The target is a cyanobacterial protein annotated as a member of the Hsp20/alpha crystallin family, and the sequence used here may be just one domain of it. The binder is a nanobody, numbered sequentially along its chain rather than by an antibody scheme. All structures and binding effects described here are computed, not measured.

Target sequence: MVQPQLNHNSTMRTVTTDDIQTWVPRSLARKHLGISDTQLRRDQTVLLELEVPGFDYEPYDEGFTADAFIVLRQFRELVRQKGRRHAIRDINQKMEQYYERS

Starting nanobody: QVQLQESGGGLVQAGGSLRLSCTTSGLTSSIPLFSWFRQAPGEEREFVGAIVLLFGKPDYADSVKGRFTISRDNAKNTFYLQMNSLKTEDTAVYYCAALARDARDRRRSFKYWGQGTQVTVSS

Modelled complex:
Amino acid sequence: MVQPQLNHNSTMRTVTTDDIQTWVPRSLARKHLGISDTQLRRDQTVLLELEVPGFDYEPYDEGFTADAFIVLRQFRELVRQKGRRHAIRDINQKMEQYYERS
Amino acid sequence: QVQLQESGGGLVQAGGSLRLSCTTSGLTSSIPLFSWFRQAPGEEREFVGAIVLLFGKPDYADSVKGRFTISRDNAKNTFYLQMNSLKTEDTAVYYCAALARDARDRRRSFKYWGQGTQVTVSS
């Protein structure tokens, strides 16, 4: 049973399964990544479309598990190294290979 | 019927080294994200490190960066956590975990956990 959180609908932490996970609130994630909320939403959408694990179908997102945050961090680094277009292409190719042309 | 099993835990003196293993079974494809977590008594489970196979680069919590290394052996379906320069603060139960997509809806992820292995670092 998840215990009540703060005063509003907002929660400091989400327990989504039977496991407890390290949690990174959305504002902290943006600060660490150095990006706007708009950019973060675009990154989440891309990673979901490419079916990268950690970006579930949940339209409301108050934060990230440690796993999802690590994926975001590594994606942003790839974007910094190669630019967004090449980073997405590289990941798409790897996801296709990983899923065997799903 | 995915199973993860940790091994290699034990008692070690501060400054020492230990290598943990996580053997995977029941997975039909490579795991795109594999991670280590740890939990000390009375504390929340905390992230230690992960390897995201899509990017081929491991990432670590700041507290272990430079001391711990994640690696894998595909032939043995095994992932490792090499722990060097161990501190008493590293004492915890260590868990391996795998994050994979739901077979029916690849927009959803499932996280599979091992049972844990105890690491105790004495001063």

The site on the target combines helical residues, from A66 to Q81 and from I91 to R101, with loop residues such as E51, P53, G54, D56 and S102. It offers a mixture of hydrophobic, polar and charged surface. Every swap below is in the binder and is made on the best design so far, which is initially the starting nanobody.

True or false: would L54Y, in CDR2, favor binding to the target?

Prediction: False; binding is about the same. The leucine lies against target V52, K94 and M95 and makes a backbone hydrogen bond to K94. In a shifted pose, the bulkier tyrosine keeps only the packing on K94. The lost contacts do not explain the even result, and the starting design stays.

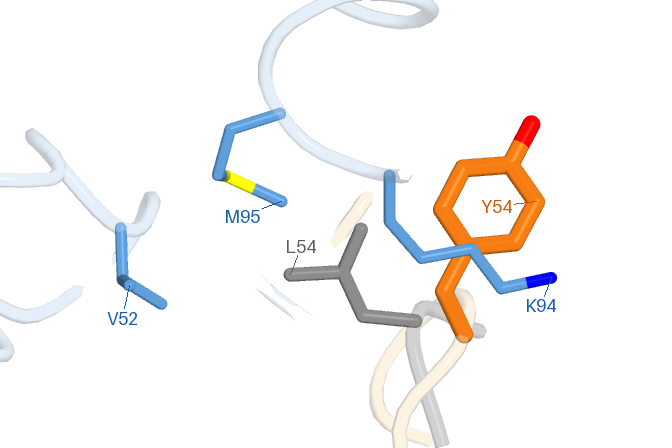
L54Y beside target V52, K94 and M95, with the old side chain gray, the new one orange and target residues blue. These views use one predicted model apiece and draw its polar contacts as dashes; the text follows the consensus of the predictions, so the two can differ.

Is K57T, also in CDR2, worth making?

Prediction: Not for binding; little change is expected. The pose moves, but threonine retains the lysine's hydrogen bond to target Q74. That bond involves backbone, which may be why the long, charged side chain is dispensable. The swap is not kept.

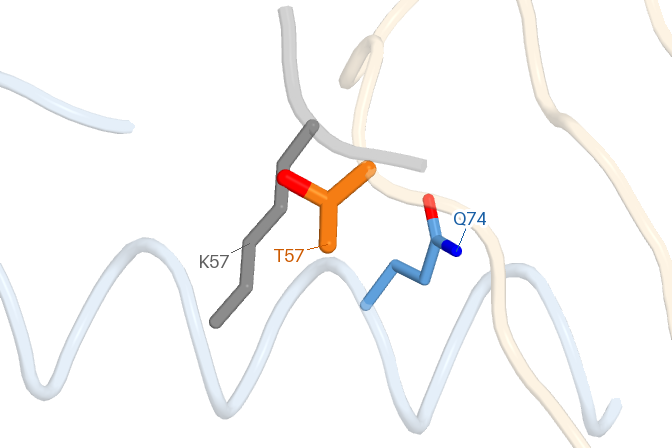
K57T beside target Q74.

Does P32V/L99F/R108I improve binding, or is it a liability?

Prediction: It is a liability. In CDR1, valine touches target P53 and Y98 just as proline does. In CDR3, the larger F99 trades the leucine's contact with target P53 for G54 and D56, while position 108 has no lasting contact before or after. The pose shifts, and no single swap can be blamed.

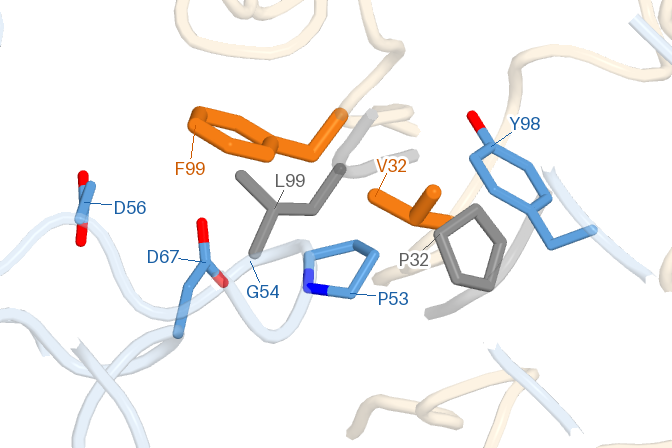
L99F and P32V with target P53, G54, D56, D67 and Y98.

True or false: would L33Q, in CDR1, favor binding?

Prediction: False; it disfavors binding. Glutamine keeps the leucine's contact with target D67 and adds a hydrogen bond to it. Binder I31 and L54 also gain contacts, but as the pose moves, binder P32 and L99 both leave target P53. The new bond may not repay the cost of tucking a polar amide into the interface.

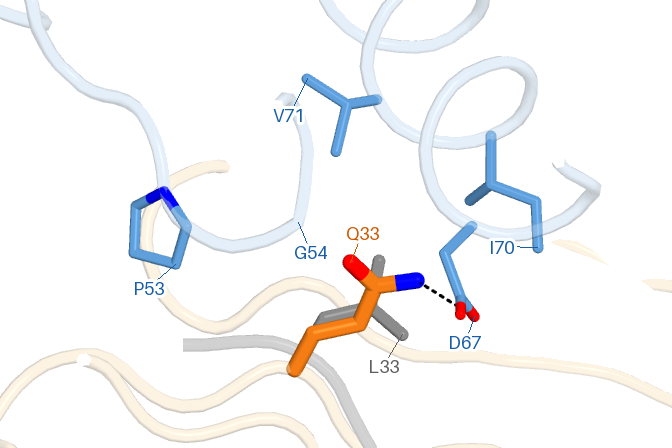
L33Q with target P53, G54, D67, I70 and V71.

Is P32A, in CDR1, worth making?

Prediction: Probably, yes; a gain in binding is expected. Alanine keeps the proline's contact with target P53 but gives up Y98. In the new pose, binder R101 gains a hydrogen bond to target Y99, while binder F55 leaves target L78 and binder L99 leaves target P53. Removing proline's rigid ring may let the loop settle more comfortably. P32A is carried forward in the best design so far.

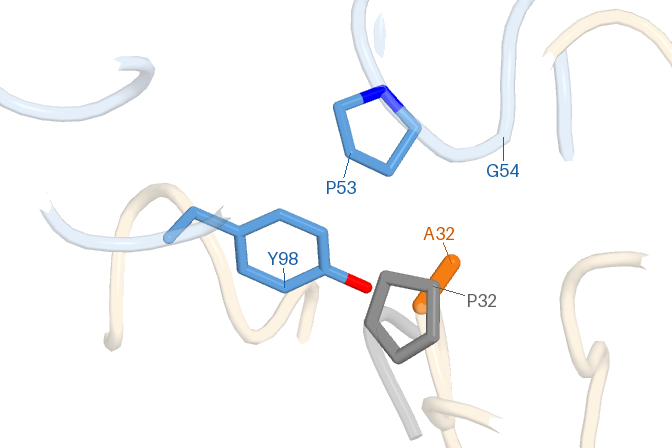
P32A with target P53, G54 and Y98, the old binder laid onto the new pose.

Does F55Y, in CDR2, improve binding, or is it a liability?

Prediction: It is a liability. Both rings rest against target Q74 and I91, and tyrosine also reaches L78. However, the pose shifts and binder V52 loses target V71. The added hydroxyl finds no hydrogen bond with the target, so it is plausibly a poor fit for these largely hydrophobic surroundings.

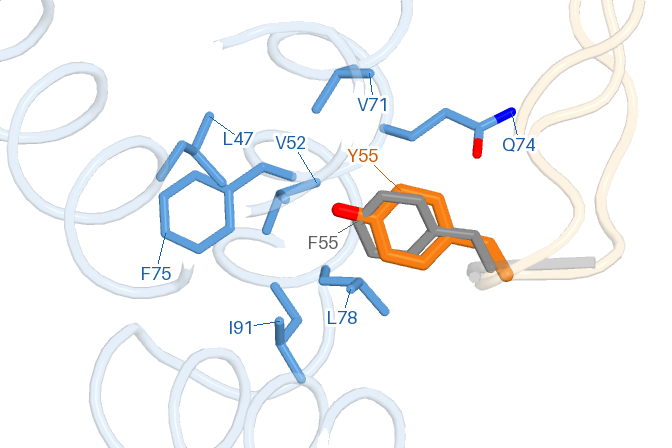
F55Y with target L47, V52, V71, Q74, F75, L78 and I91.

True or false: would L33R/R106K/S109A favor binding?

Prediction: False; it strongly disfavors binding. Beforehand, binder L33 touches target D67. In CDR3, R106 forms a salt bridge with target E51 and lies against Y99, and S109 hydrogen-bonds to target D56. The variant cannot be placed reliably on the target, so its contacts are unknown. A bulky charge at 33 and the altered CDR3 side chains could each contribute.

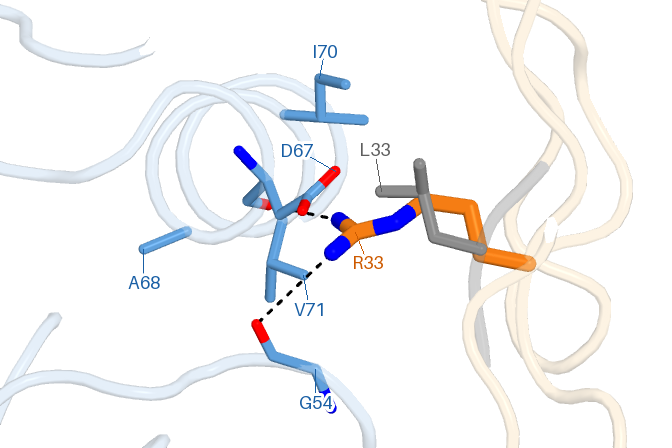
L33R with target G54, D67, A68, I70 and V71.

Is L33I worth making?

Prediction: Not for binding; little change is expected. Isoleucine keeps the contact with target D67 and adds G54. Elsewhere, binder R107 meets target E51, while binder K65 comes near the like-charged target R73. Set beside the glutamine result, this suggests that position 33 prefers to stay hydrophobic. The P32A design remains the best so far.

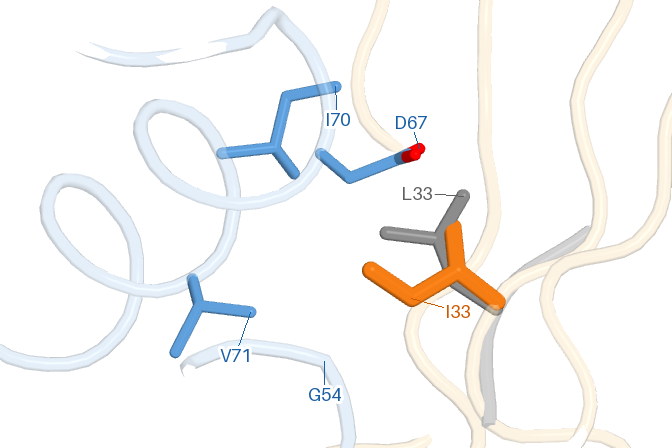
L33I with target G54, D67, I70 and V71.

Does S35N, at the end of CDR1, improve binding, or is it a liability?

Prediction: Neither; it is roughly neutral. Serine and asparagine both only graze target D67, so the larger amide seems to have little to offer. The pose shifts and binder R45 picks up target V2, but the swap is not kept.

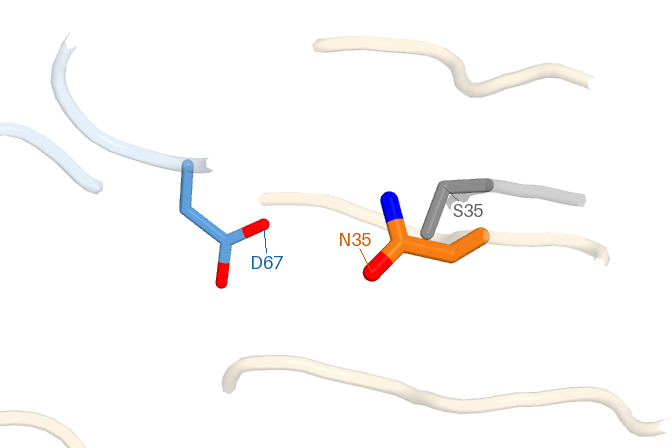
S35N beside target D67.

True or false: would L54M/R106S/K111S favor binding?

Prediction: False; it disfavors binding. Methionine keeps target K94 and M95 and trades Y98 for V52. Binder S106 loses the arginine's contacts with target E51 and Y99, and S111 offers target D67 a hydrogen bond where lysine makes a salt bridge. Binder S109 also lets go of target D56 as the pose moves. Removing two positive charges that face acidic residues is a likely cause, though neither is tested alone.

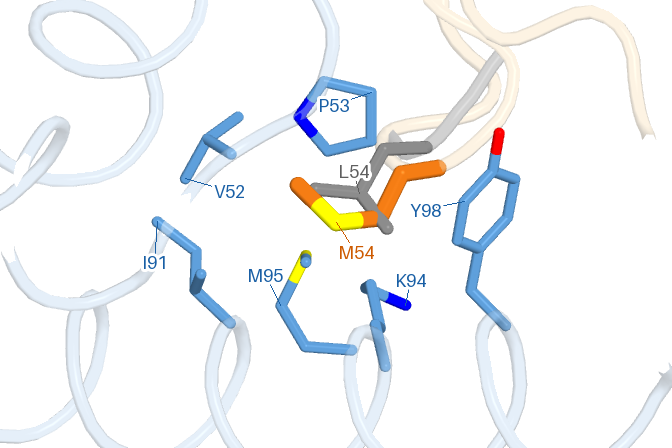
L54M with target V52, P53, I91, K94, M95 and Y98.

Is L33I/F34L/L54V worth making?

Prediction: Probably, yes; binding is expected to improve. Binder I33 again adds target G54 to D67, and position 34 makes no lasting contact with either side chain. The compact V54 keeps target K94, M95 and Y98 and adds P53. In the shifted pose, binder S29 gains a backbone hydrogen bond to target S102, and binder R101 exchanges its hydrogen bond to target Y99 for bonds to Y98 and S102. L33I alone is neutral, so the gain probably needs one or both of the other swaps. All three join P32A in the best design so far.

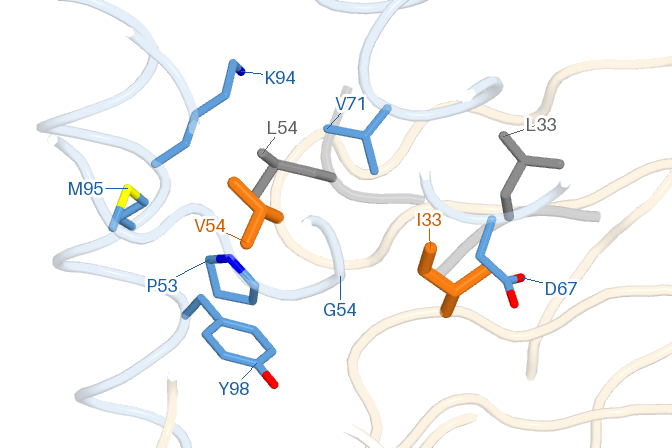
L54V and L33I with target P53, G54, D67, V71, K94, M95 and Y98.

Does K57V/L99N/R101L improve binding, or is it a liability?

Prediction: It is a serious liability. Binder V57 touches target L78 instead of bonding to Q74, and N99 replaces the leucine's packing on target G54 and D67 with a hydrogen bond to D67. Binder L101 keeps target P53 and Y98 but loses Y99 and both of the arginine's hydrogen bonds. New backbone bonds from CDR2 to target Q74 in the shifted pose apparently do not compensate, and the swaps' separate effects are unresolved.

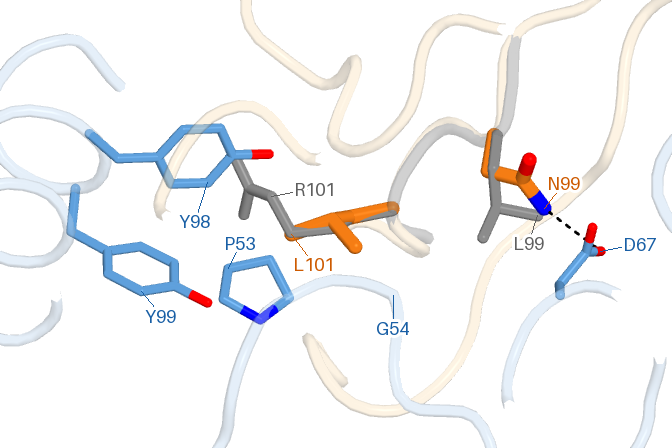
R101L and L99N with target P53, G54, D67, Y98 and Y99, the old binder laid onto the new pose.

True or false: would R101F, in CDR3, favor binding?

Prediction: False; it strongly disfavors binding. Arginine lies against target P53, Y98 and Y99 while hydrogen-bonding to Y98 and S102. Phenylalanine keeps only the packing on P53 and Y99. The pose moves, and despite some new contacts, binder S29 and I31 lose their backbone bonds to target S102 and Y98. This spot appears to need arginine's polar tip as well as its long hydrocarbon stem.

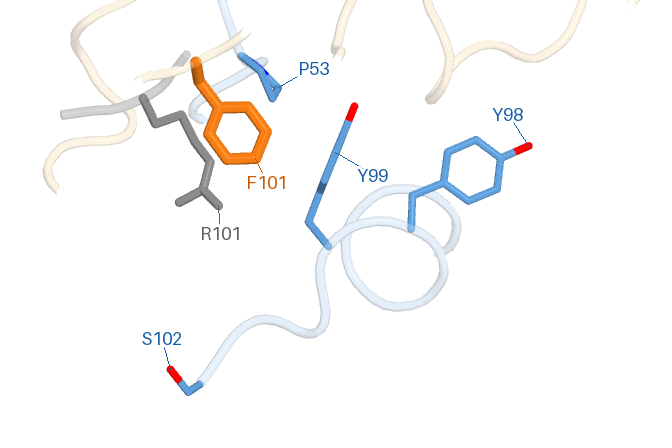
R101F with target P53, Y98, Y99 and S102.

Is P58V/D59V/R101L worth making?

Prediction: Probably not; binding is expected to fall sharply. In CDR2, P58 only brushes target Q74, but D59 touches target I70 and forms a salt bridge with R73. Valine cannot make that bridge, nor can leucine supply the hydrogen bonds of binder R101. No dependable pose emerges, so these losses are only candidate explanations.

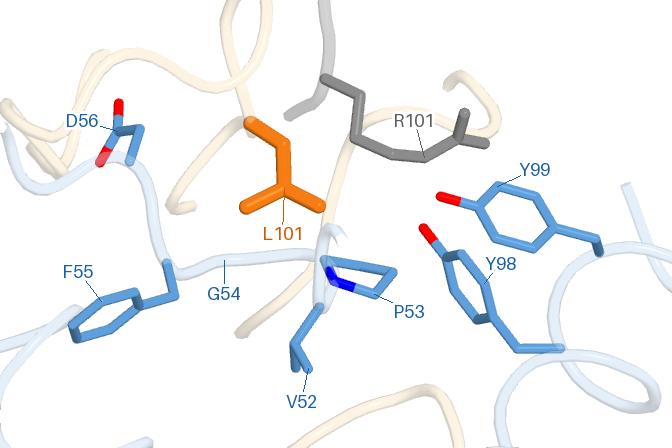
R101L with target V52, P53, G54, F55, D56, Y98 and Y99, the variant laid onto the earlier design's pose.

Does S29T/I31G/R108I improve binding, or is it a liability?

Prediction: It is a major liability. In CDR1, T29 still touches target S102 but loses the backbone bond to it. G31 loses its hold on target Y98, which bonds to binder S30 instead. Position 108 gives up only a glancing contact with target D56. The pose shifts and binder V54 leaves target P53 and K94. Glycine's flexibility may unsettle CDR1, though the other swaps could share the blame.

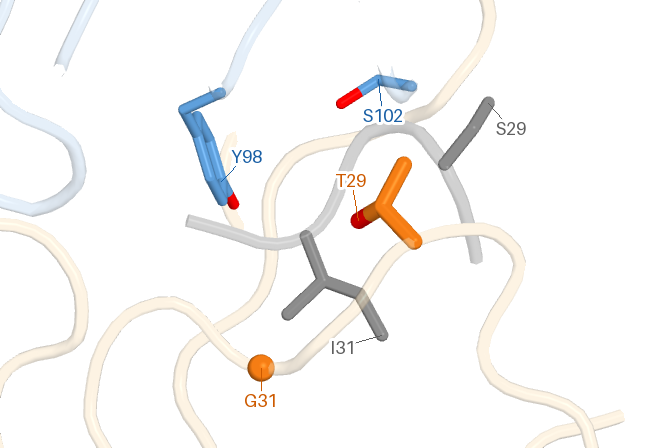
S29T and I31G with target Y98 and S102.

True or false: would S35G/D59E/L99R favor binding?

Prediction: False; it strongly disfavors binding. Binder G35 loses a faint contact with target D67. Binder E59 keeps the salt bridge to target R73 and gains a hydrogen bond to Q74, but leaves I70. Binder R99 leaves target G54 and forms a salt bridge with D67. Meanwhile, the pose moves and CDR1 loses its bonds to target Y98 and S102, gaining one to Y99. Added charge pairs may count for little when the surrounding fit is disturbed.

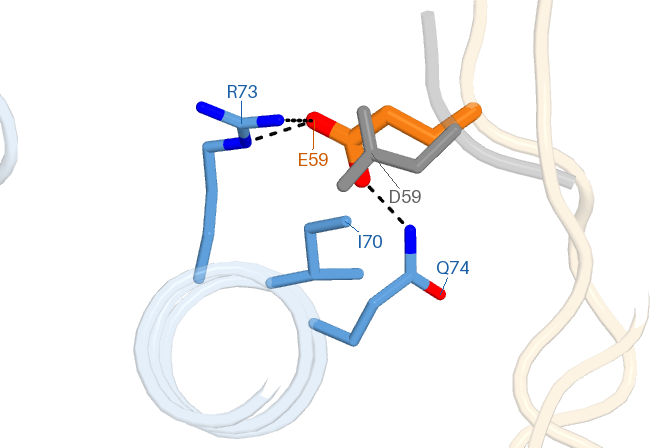
D59E, within the triple swap, with target I70, R73 and Q74.

Is D59E worth making on its own?

Prediction: Not for binding; little change is expected. Glutamate preserves the contact with target I70 and the salt bridge to R73, and its extra reach adds packing and a hydrogen bond at Q74. Either acid seems to serve, which points to S35G, L99R or the combination as the trouble in the previous design. The swap is not kept.

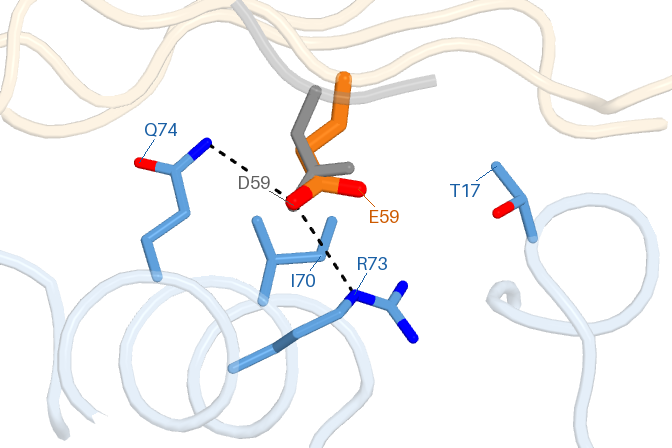
D59E with target T17, I70, R73 and Q74.

Does S30T/L53R/F55W improve binding, or is it a liability?

Prediction: It is a liability. Binder T30 turns a marginal contact with target Y98 into a backbone bond, but binder I31 loses its own. Binder R53 only skims Y98, which the leucine packs against. The larger W55 keeps target V71 and I91 and gains K94, but loses Q74 and F75. Poorer hydrophobic fit in CDR2 is a plausible cause, though no swap is isolated.

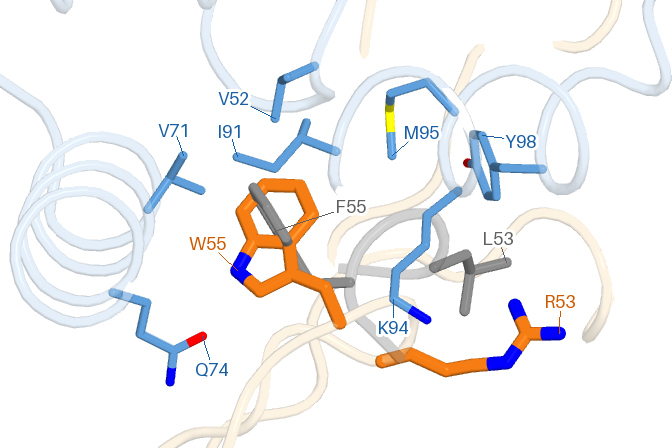
F55W and L53R with target V52, V71, Q74, I91, K94, M95 and Y98.

True or false: would I31T, in CDR1, favor binding?

Prediction: False; it strongly disfavors binding. The backbone bond from position 31 to target Y98 fades to a slight contact, and binder S30 takes up a bond there instead. Binder L53 and R101 lose their packing and hydrogen bond on Y98, respectively, although R101 finds new bonds to target E51 and Y99. Isoleucine's hydrophobic bulk may hold the loop in shape, which would also fit the poor result of the design containing I31G.

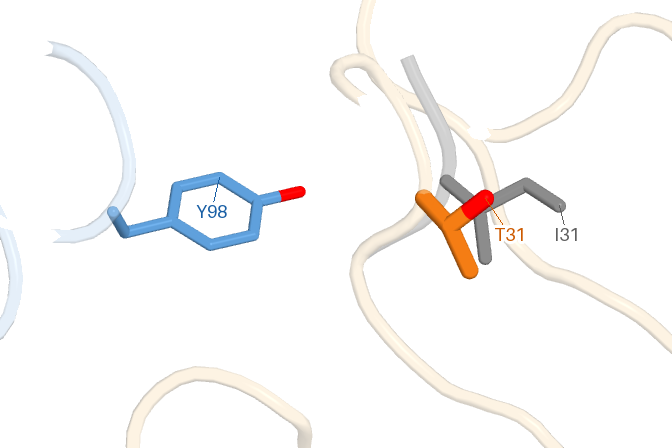
I31T beside target Y98.

The best design overall carries P32A/L33I/F34L/L54V. It is predicted to bind far better than the starting nanobody, and its interface is modelled with confidence.

Final nanobody: QVQLQESGGGLVQAGGSLRLSCTTSGLTSSIAILSWFRQAPGEEREFVGAIVLVFGKPDYADSVKGRFTISRDNAKNTFYLQMNSLKTEDTAVYYCAALARDARDRRRSFKYWGQGTQVTVSS

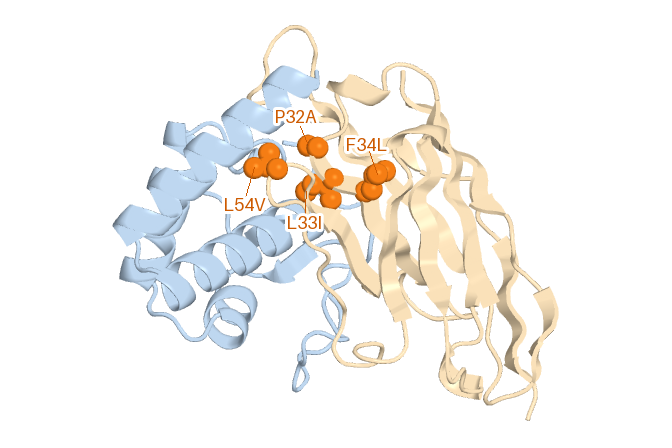
The final complex, with the target pale blue, the binder pale orange and the side chains that differ from the start as orange spheres.

The predictions favor a binder that gathers closely around target P53, Y98, Y99 and S102. The clearest needs are arginine at binder 101, which both packs and hydrogen-bonds, and isoleucine at 31, with small alanine preferred to proline at 32. They also favor hydrophobic side chains nearby: leucine or isoleucine at 33, by target G54 and D67, and phenylalanine at 55, against target V71, F75 and I91. Valine at 54 and leucine at 34, 53 and 99 belong to the best combination, though their individual contributions are uncertain.

Around this core, the modelled interface pairs an acid at binder 59 with target R73, binder R106 with target E51, and binder K111 with target D67, and these charges look worth preserving. The predictions argue against hydrophobic replacements at binder 101, polar ones at 31 and 33, a hydroxyl on the ring at 55, and extra hydrogen bonds or salt bridges gained at the expense of the surrounding fit.